Designing a minibinder against PqqD

The target is coenzyme PQQ synthesis protein D (PqqD) from Bacillota.

Target sequence: MKIKEGYLVREIADCYIVVPVGERVIEFKGIMTLNDTGNFIWRCLTEDISYNQLLTSILDEYEIDEVTAKADLDDFIQSARESGVLEE

Starting binder sequence: NEFRKLKEQVKKVITRMLRIFIRILQKVLEKSKEGNEEIKDKLYKNKFVVKEMMDEALEEIKKEFPDITDEEEDYIDKVAEEVVEILKEIVSEQ

Folding the sequences together gives this model.
Amino acid sequence: MKIKEGYLVREIADCYIVVPVGERVIEFKGIMTLNDTGNFIWRCLTEDISYNQLLTSILDEYEIDEVTAKADLDDFIQSARESGVLEE
Amino acid sequence: NEFRKLKEQVKKVITRMLRIFIRILQKVLEKSKEGNEEIKDKLYKNKFVVKEMMDEALEEIKKEFPDITDEEEDYIDKVAEEVVEILKEIVSEQ
């Protein structure tokens, strides 16, 4: 899975906001905001990566338990699907 | 504390205005299949309208904080400038 091309992340007002560029505006289904973990996940998804590889990357980057990492990843994936930014 | 509350209100205004801008662009692009000139004029006009709405909402926030500091005003002004850059990126304008 990966993020579709044509989306940018911009930091504004102490949060990260996902914005569409050009033709992606048409399919974009809603503003997606990211926290620090979400921004990290987004950066990993600039290339095609499996769920388990991505989970491993989160666990290596943050000293958090697997249950928390899975919850954060699942929340991100749900938001990305709802906004239409995820290519699976 | 007060600065953090201000920042949260600014975030809400920015997010709402960006959502409105994107919805307007979606309608424009769905209806326009022709001439780049007409599309450019509609995108420019809508960007200006959304910026005006944003500036008004940000001024209303300043009124809610009568003891607003110079640092807080600078924050608001900086955010407004960054929103303009984001609007340009969304429409691929440079």

All structures here are modelled, so every effect on binding is a prediction rather than a measurement.

1. Ile86Leu changes a residue on the binder's third helix that rests against the target's Arg10 and Ile12. The replacement yields a binder predicted to grip the target more firmly than the starting design, and it becomes the incumbent, the design on which further mutants are built. Leu86 keeps those partners and adds target Val19, although binder Ile22 loses target Phe28 and binder Val79 loses target Ile12. Branching farther from the backbone probably helps leucine fit this hydrophobic patch.

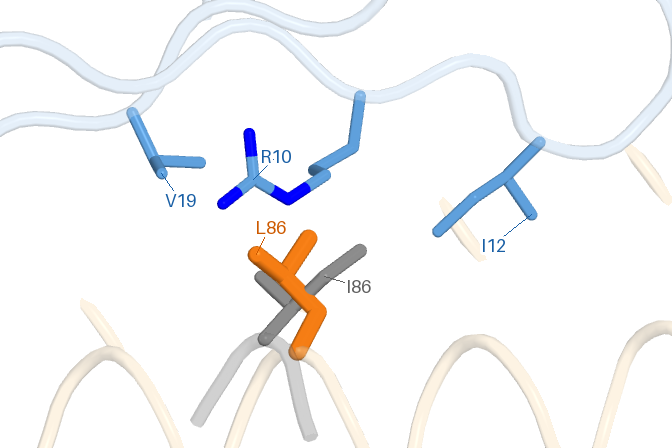
Ile86Leu, with the old side chain in gray, the new one in orange, and the target's Arg10, Ile12 and Val19 in blue. These views use one predicted model apiece and draw its polar contacts as dashes; only those that persist from model to model count as bonds in the text.

2. Gln26Ser, Glu30Ser and Glu89Pro come together. Gln26 hydrogen-bonds to the target backbone at Val25 and Phe28, Glu30 grazes target Ile26, and Glu89 touches target Leu8 while forming a salt bridge with target Arg10. The mutant shows a large loss of predicted affinity and is dropped. No reliable bound arrangement emerges. Serine may be too short for glutamine's hydrogen bonds, and proline may distort the third helix, but their effects cannot be separated.

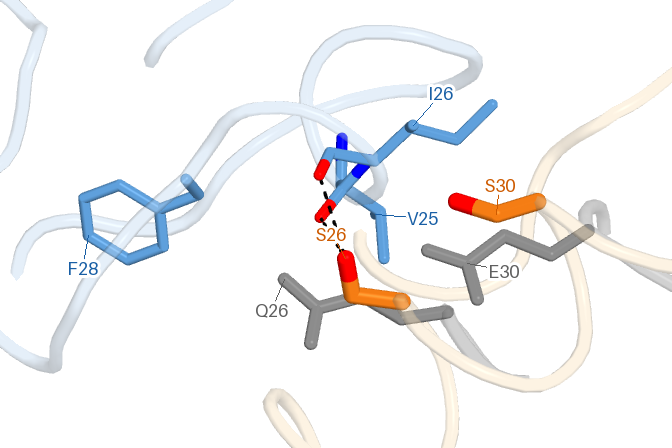
Gln26Ser and Glu30Ser with the target's Val25, Ile26 and Phe28.

3. Lys7Arg, Leu86Val and Gln94Val alter, respectively, a salt bridge to target Asp14, the packing against target Arg10, Ile12 and Val19, and a faint contact around target Val21. It would seem that they leave predicted affinity lower, so the incumbent stays. Arg7 and Val86 keep the same partners, while Val94 has no lasting contact. The smaller valine may fill position 86 less well, though any of the replacements could be responsible.

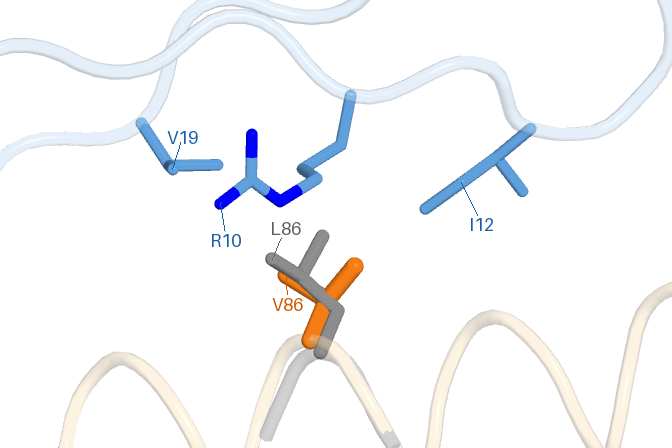
Leu86Val with the target's Arg10, Ile12 and Val19.

4. Ile90Glu replaces a third-helix residue that leans on target Val19. It yields a binder expected to hold the target far less firmly than the incumbent, and is discarded. The modelled binder finds no dependable placement. The likely reason is the cost of pulling a charged group out of water and setting it against a nonpolar surface.

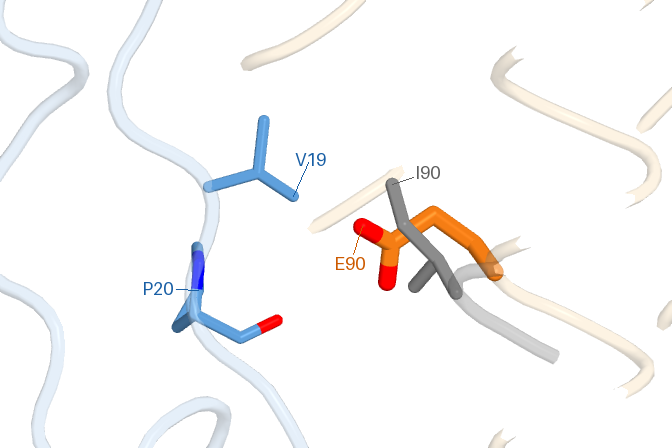
Ile90Glu with the target's Val19 and Pro20.

5. Leu18Phe changes a first-helix residue in contact with target Ile17. The result is a large loss of predicted affinity, and leucine stays. Phe18 reaches target Ile12 as well as Ile17, binder Tyr75 meets target Ala13, and binder Glu89 leaves target Leu8. These contacts do not explain so steep a drop, but the rigid ring may disturb how the helices sit on the target.

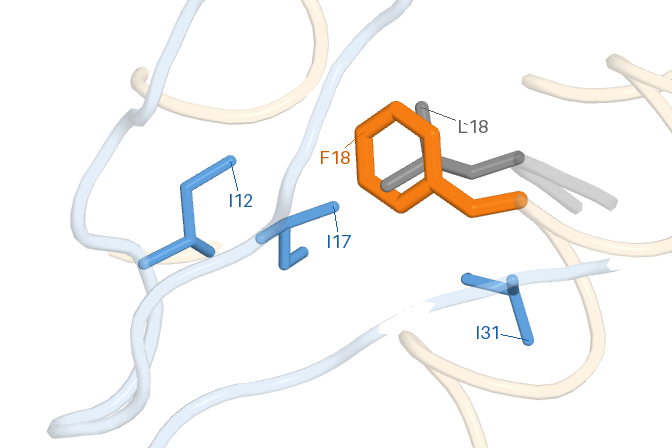
Leu18Phe with the target's Ile12, Ile17 and Ile31.

6. Glu89Asp shortens the side chain that touches target Leu8 and pairs with target Arg10. This appears to leave predicted affinity about where it was, and the incumbent is retained. Asp89 preserves the salt bridge but gives up Leu8, suggesting that this packing is dispensable.

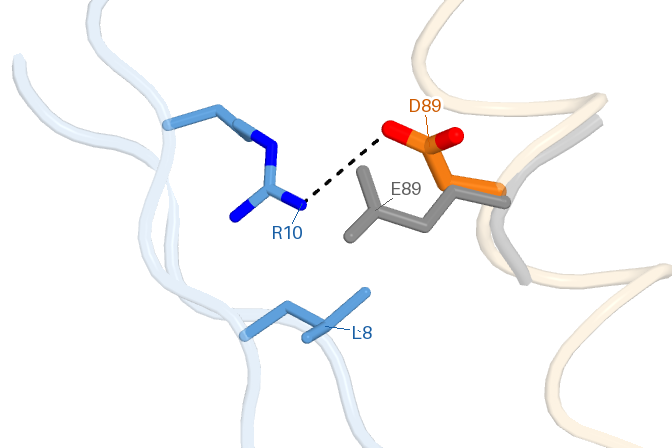
Glu89Asp with the target's Leu8 and Arg10.

7. Glu89Lys reverses the charge at the same site, beside target Leu8 and Arg10. It yields a binder predicted to grip about as firmly as the incumbent, which stays. Lys89 keeps the Leu8 contact and loses the salt bridge. That bridge apparently contributes little, as is common when water competes for the charged groups.

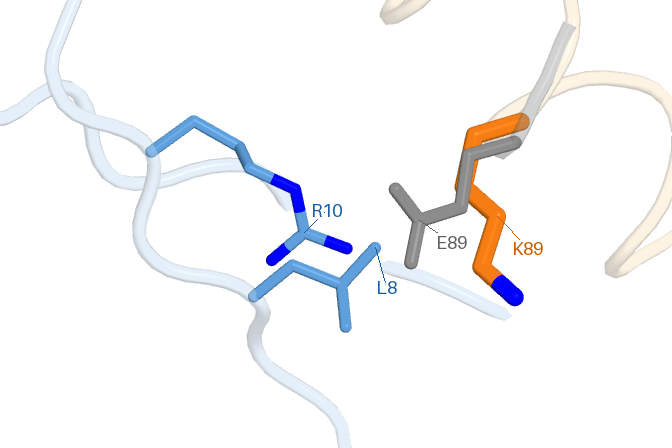
Glu89Lys with the target's Leu8 and Arg10.

8. Arg19Asn replaces a first-helix residue that only brushes target Ile31. This mutant brings a gain in predicted affinity and becomes the incumbent. Asn19 lies against Ile31 and hydrogen-bonds to its backbone. Nearby, binder Lys11 gains target Thr33, and binder Ile22 and Arg23 meet target Phe28. The short amide plausibly lets the helix settle closer while satisfying a polar backbone group.

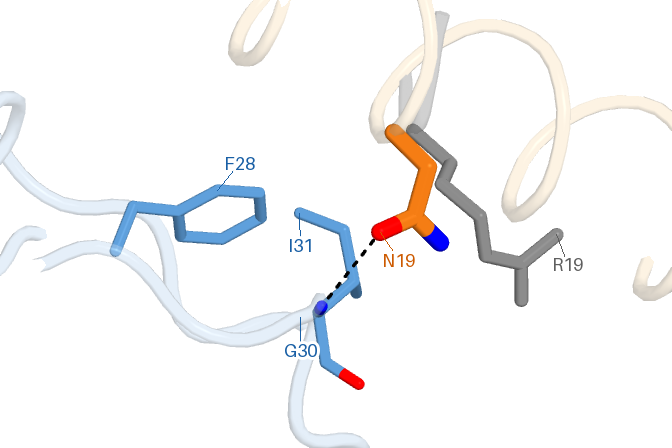
Arg19Asn with the target's Phe28, Gly30 and Ile31.

9. Glu89Trp puts a large aromatic ring in place of the glutamate that contacts target Leu8 and Arg10. It would seem to leave computed affinity lower, and is not kept. Trp89 touches target Leu8 and Val21, and hydrogen bonds form elsewhere, but binder Lys11, Ile14 and Ile22 lose target Cys15, Ile12 and Phe28, respectively. Since lysine manages without the salt bridge, the likelier cause is bulk that shifts the first helix out of place.

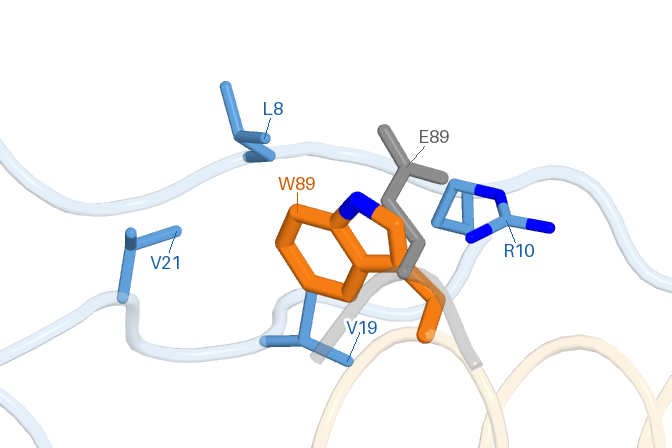
Glu89Trp with the target's Leu8, Arg10, Val19 and Val21.

10. Thr15Phe enlarges a first-helix residue that sits against target Ile31. The resulting binder is modelled to hold on about as firmly as the incumbent, so threonine remains. Phe15 contacts target Cys15, Ile17 and Thr33 instead, while binder Lys11 loses its contacts with that cysteine and threonine. The ring seems mostly to take over surface that a neighbor already covers.

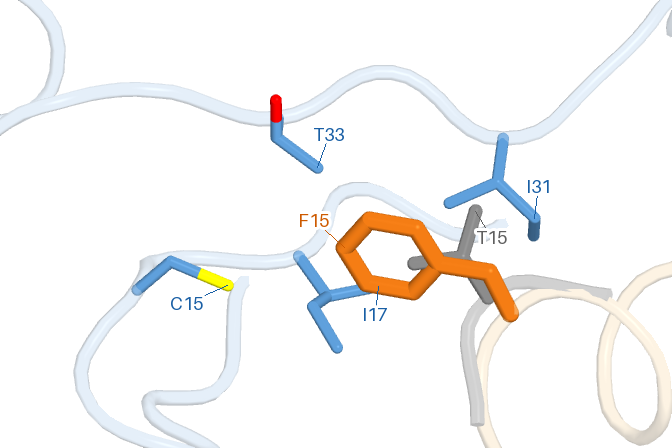
Thr15Phe with the target's Cys15, Ile17, Ile31 and Thr33.

11. Glu30Leu, Glu89Ala and Glu93Pro remove three acidic side chains. Glu30 skims target Ile26, Glu89 engages target Leu8 and Arg10, and Glu93 rests on target Val21. The prediction is a loss of affinity, and the incumbent stands. Leu30 now sits against Ile26, but Ala89 makes only faint contact, Pro93 has no stable partner, and binder Arg23 loses target Phe28. A looser end to the third helix may outweigh anything the leucine adds.

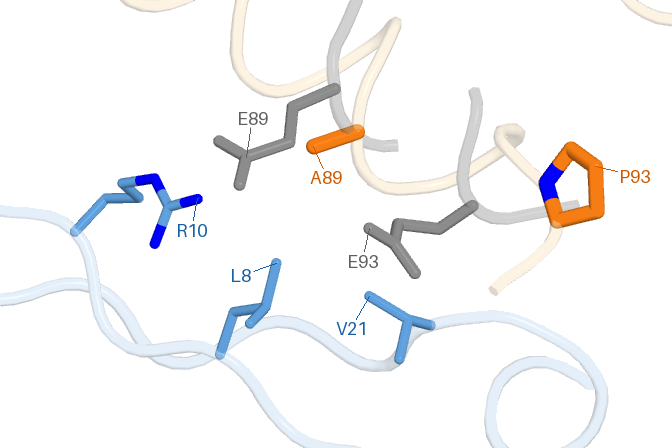
Glu89Ala and Glu93Pro with the target's Leu8, Arg10 and Val21.

12. Ile14Leu, Ile22Tyr and Val79Leu are combined. In the incumbent, Ile14 contacts target Ile12, Ile22 contacts target Pro20 and Phe28, and Val79 contacts target Ala13. Together they appear to leave predicted affinity far lower, and none is kept. Tyr22 spreads across the target's Val19, Pro20, Val25, Phe28 and Ile31 and hydrogen-bonds to the Pro20 backbone. Leu79 reaches target Ile12, but Leu14 hardly meets it and binder Glu82 loses it. Crowding by tyrosine or poorer packing around Ile12 could be at fault; extra contacts need not mean a better fit.

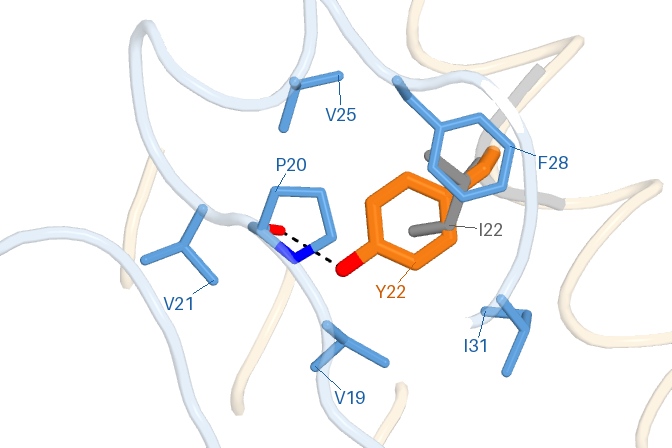
Ile22Tyr with the target's Val19, Pro20, Val21, Val25, Phe28 and Ile31.

13. Leu18Lys, Asn19Tyr and Glu89Tyr replace the leucine and asparagine that now both meet target Ile31, along with the glutamate beside target Leu8 and Arg10. This mutant shows a large loss of predicted affinity and is set aside. Its position on the target is too uncertain to assign contacts. Burying a charge at position 18, losing the Asn19 hydrogen bond and adding bulk at 89 are all plausible contributors.

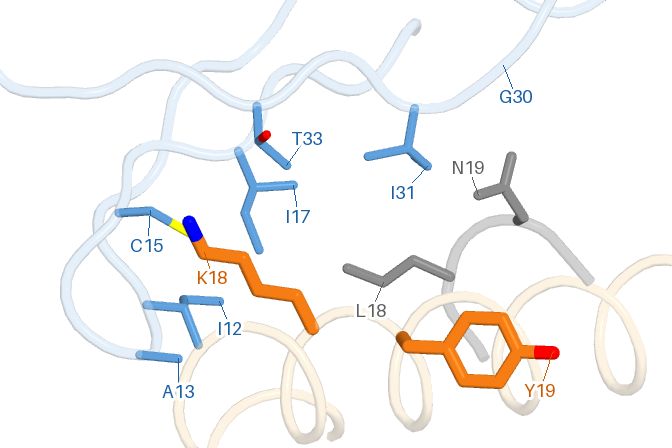
Leu18Lys and Asn19Tyr, laid onto the earlier design's pose, with target residues including Ile12, Ile17, Gly30 and Ile31.

14. Glu93Asp shortens the third-helix residue that lies against target Val21. It would seem that this leaves modelled affinity lower, so glutamate stays. Asp93 still touches Val21, and the contacts do not explain the difference. Aspartate's shorter reach or weaker tendency to form a helix may matter.

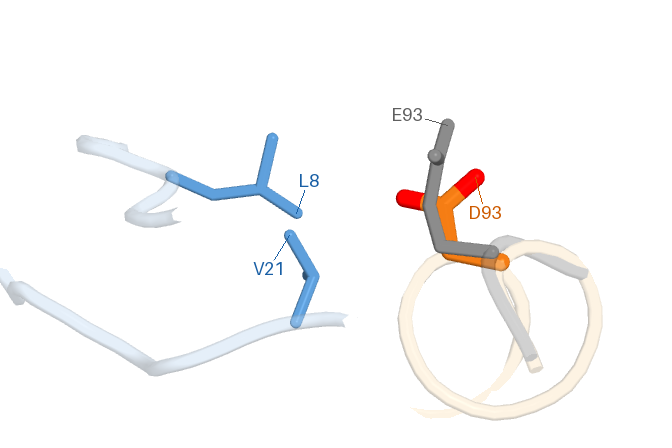
Glu93Asp with the target's Leu8 and Val21.

15. Gln26Arg replaces a residue that touches target Val25 and now hydrogen-bonds to the target backbone at Val25, Ile26 and Phe28. It yields a binder expected to grip about as firmly as the incumbent, and is not adopted. Arg26 keeps the bond to Phe28 and lies along Val25 and Ile26. Packing by its long side chain may compensate for the missing hydrogen bonds.

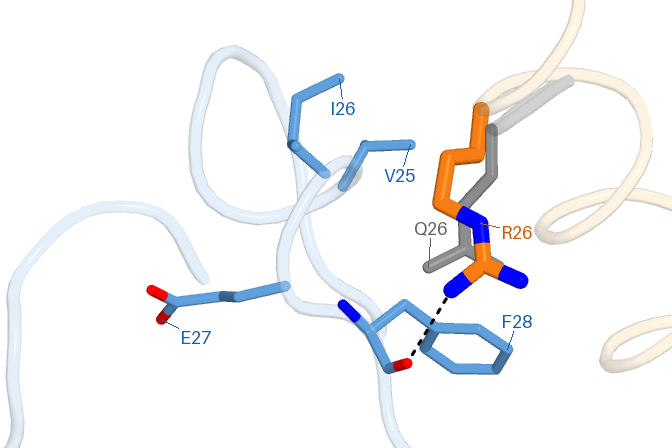
Gln26Arg with the target's Val25, Ile26, Glu27 and Phe28.

16. Glu30Arg reverses the charge of a residue in glancing contact with target Ile26. Predicted affinity comes out roughly level, and the incumbent remains. Arg30 hydrogen-bonds to the Ile26 backbone, while binder Lys11 loses target Thr33. A bond at the edge of the interface may barely repay the cost of fixing a flexible side chain in place.

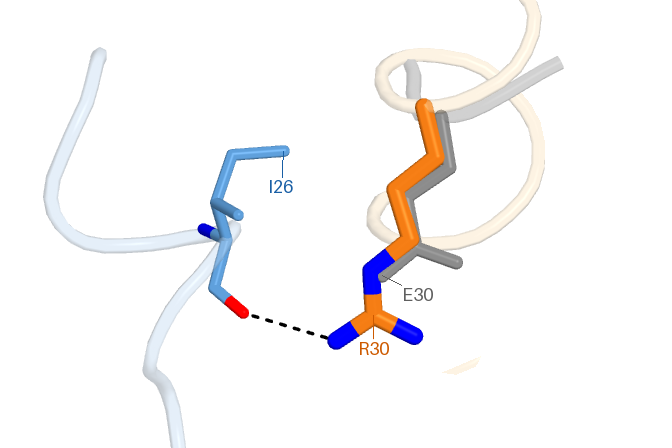
Glu30Arg with the target's Ile26.

17. Ile14Val, Arg23Gln and Val79Met change residues that contact the target's Ile12, Phe28 and Ala13, respectively. They seem to leave predicted affinity lower and are dropped. Met79 keeps Ala13, but Val14 only grazes target Ile12 and Ile17, Gln23 makes no consistent contact, and binder Val83 loses target Ile12. Thinner coverage of Ile12 and Phe28 is a reasonable explanation, though no single replacement can be blamed.

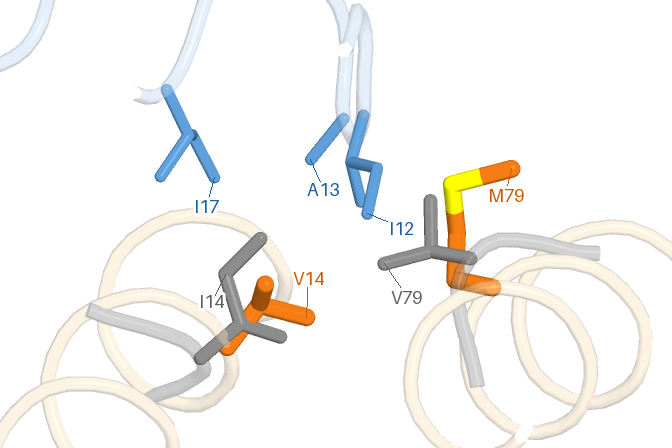
Val79Met and Ile14Val with the target's Ile12, Ala13 and Ile17.

18. Ile22Leu, Arg23Glu and Glu93Arg come together. Ile22 touches target Pro20 and Phe28, Arg23 also touches Phe28, and Glu93 meets target Val21. They yield a binder predicted to grip more firmly than the incumbent, and all three are kept. Leu22 adds target Val19 and Ile31, Glu23 retains Phe28, and Arg93 spans target Leu8 and Val21 despite lying near the positive charge of target Arg10. Broader nonpolar packing may outweigh that repulsion, but the credit belongs to the set.

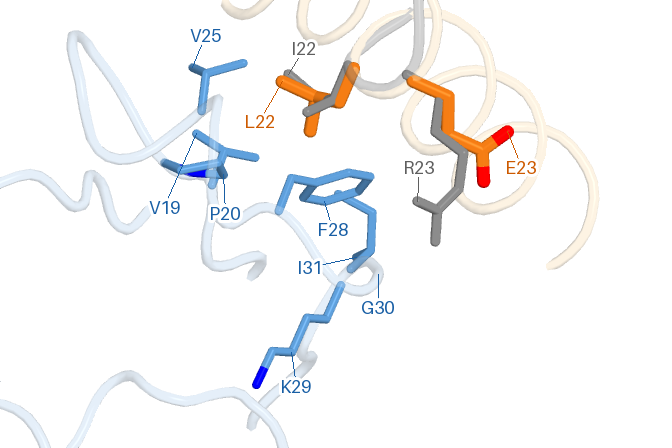
Ile22Leu and Arg23Glu with target residues including Val19, Pro20, Phe28, Lys29 and Ile31.

The best design overall carries Ile86Leu, Arg19Asn, Ile22Leu, Arg23Glu and Glu93Arg. It is predicted to bind far better than the starting design, and its interface is modelled with confidence.

Final binder sequence: NEFRKLKEQVKKVITRMLNIFLEILQKVLEKSKEGNEEIKDKLYKNKFVVKEMMDEALEEIKKEFPDITDEEEDYIDKVAEEVVELLKEIVSRQ

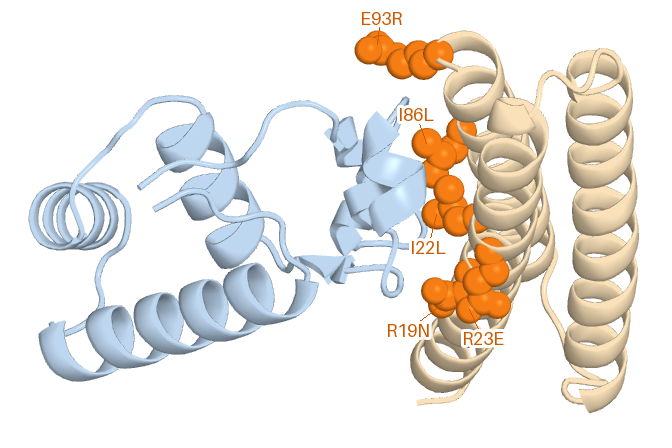
The final complex, with the target in pale blue, the binder in pale orange, and side chains that differ from the start as orange spheres.

The predictions favor a binder whose first and third helices cover the target's hydrophobic strands and neighboring Phe28 and Ile31 with medium-sized aliphatic side chains. Binder Ile14 and Val83 meet target Ile12, binder Leu18 meets target Ile17 and Ile31, and binder Leu22, Leu86 and Ile90 gather around target Val19. Alongside this core, they favor polar groups that reach the target's backbone: asparagine at binder position 19, and glutamine or arginine at 26. A long side chain seems preferable at 93, while 15 tolerates a ring, and 30 and 89 accept either charge.

The predictions argue against a negative charge at binder position 90, phenylalanine at 18, tryptophan at 89 and aspartate at 93. Prolines in the third helix, lysine at 18, tyrosine at 22 and smaller side chains at 14, 26 or 86 also look risky, although that evidence comes only from combined replacements.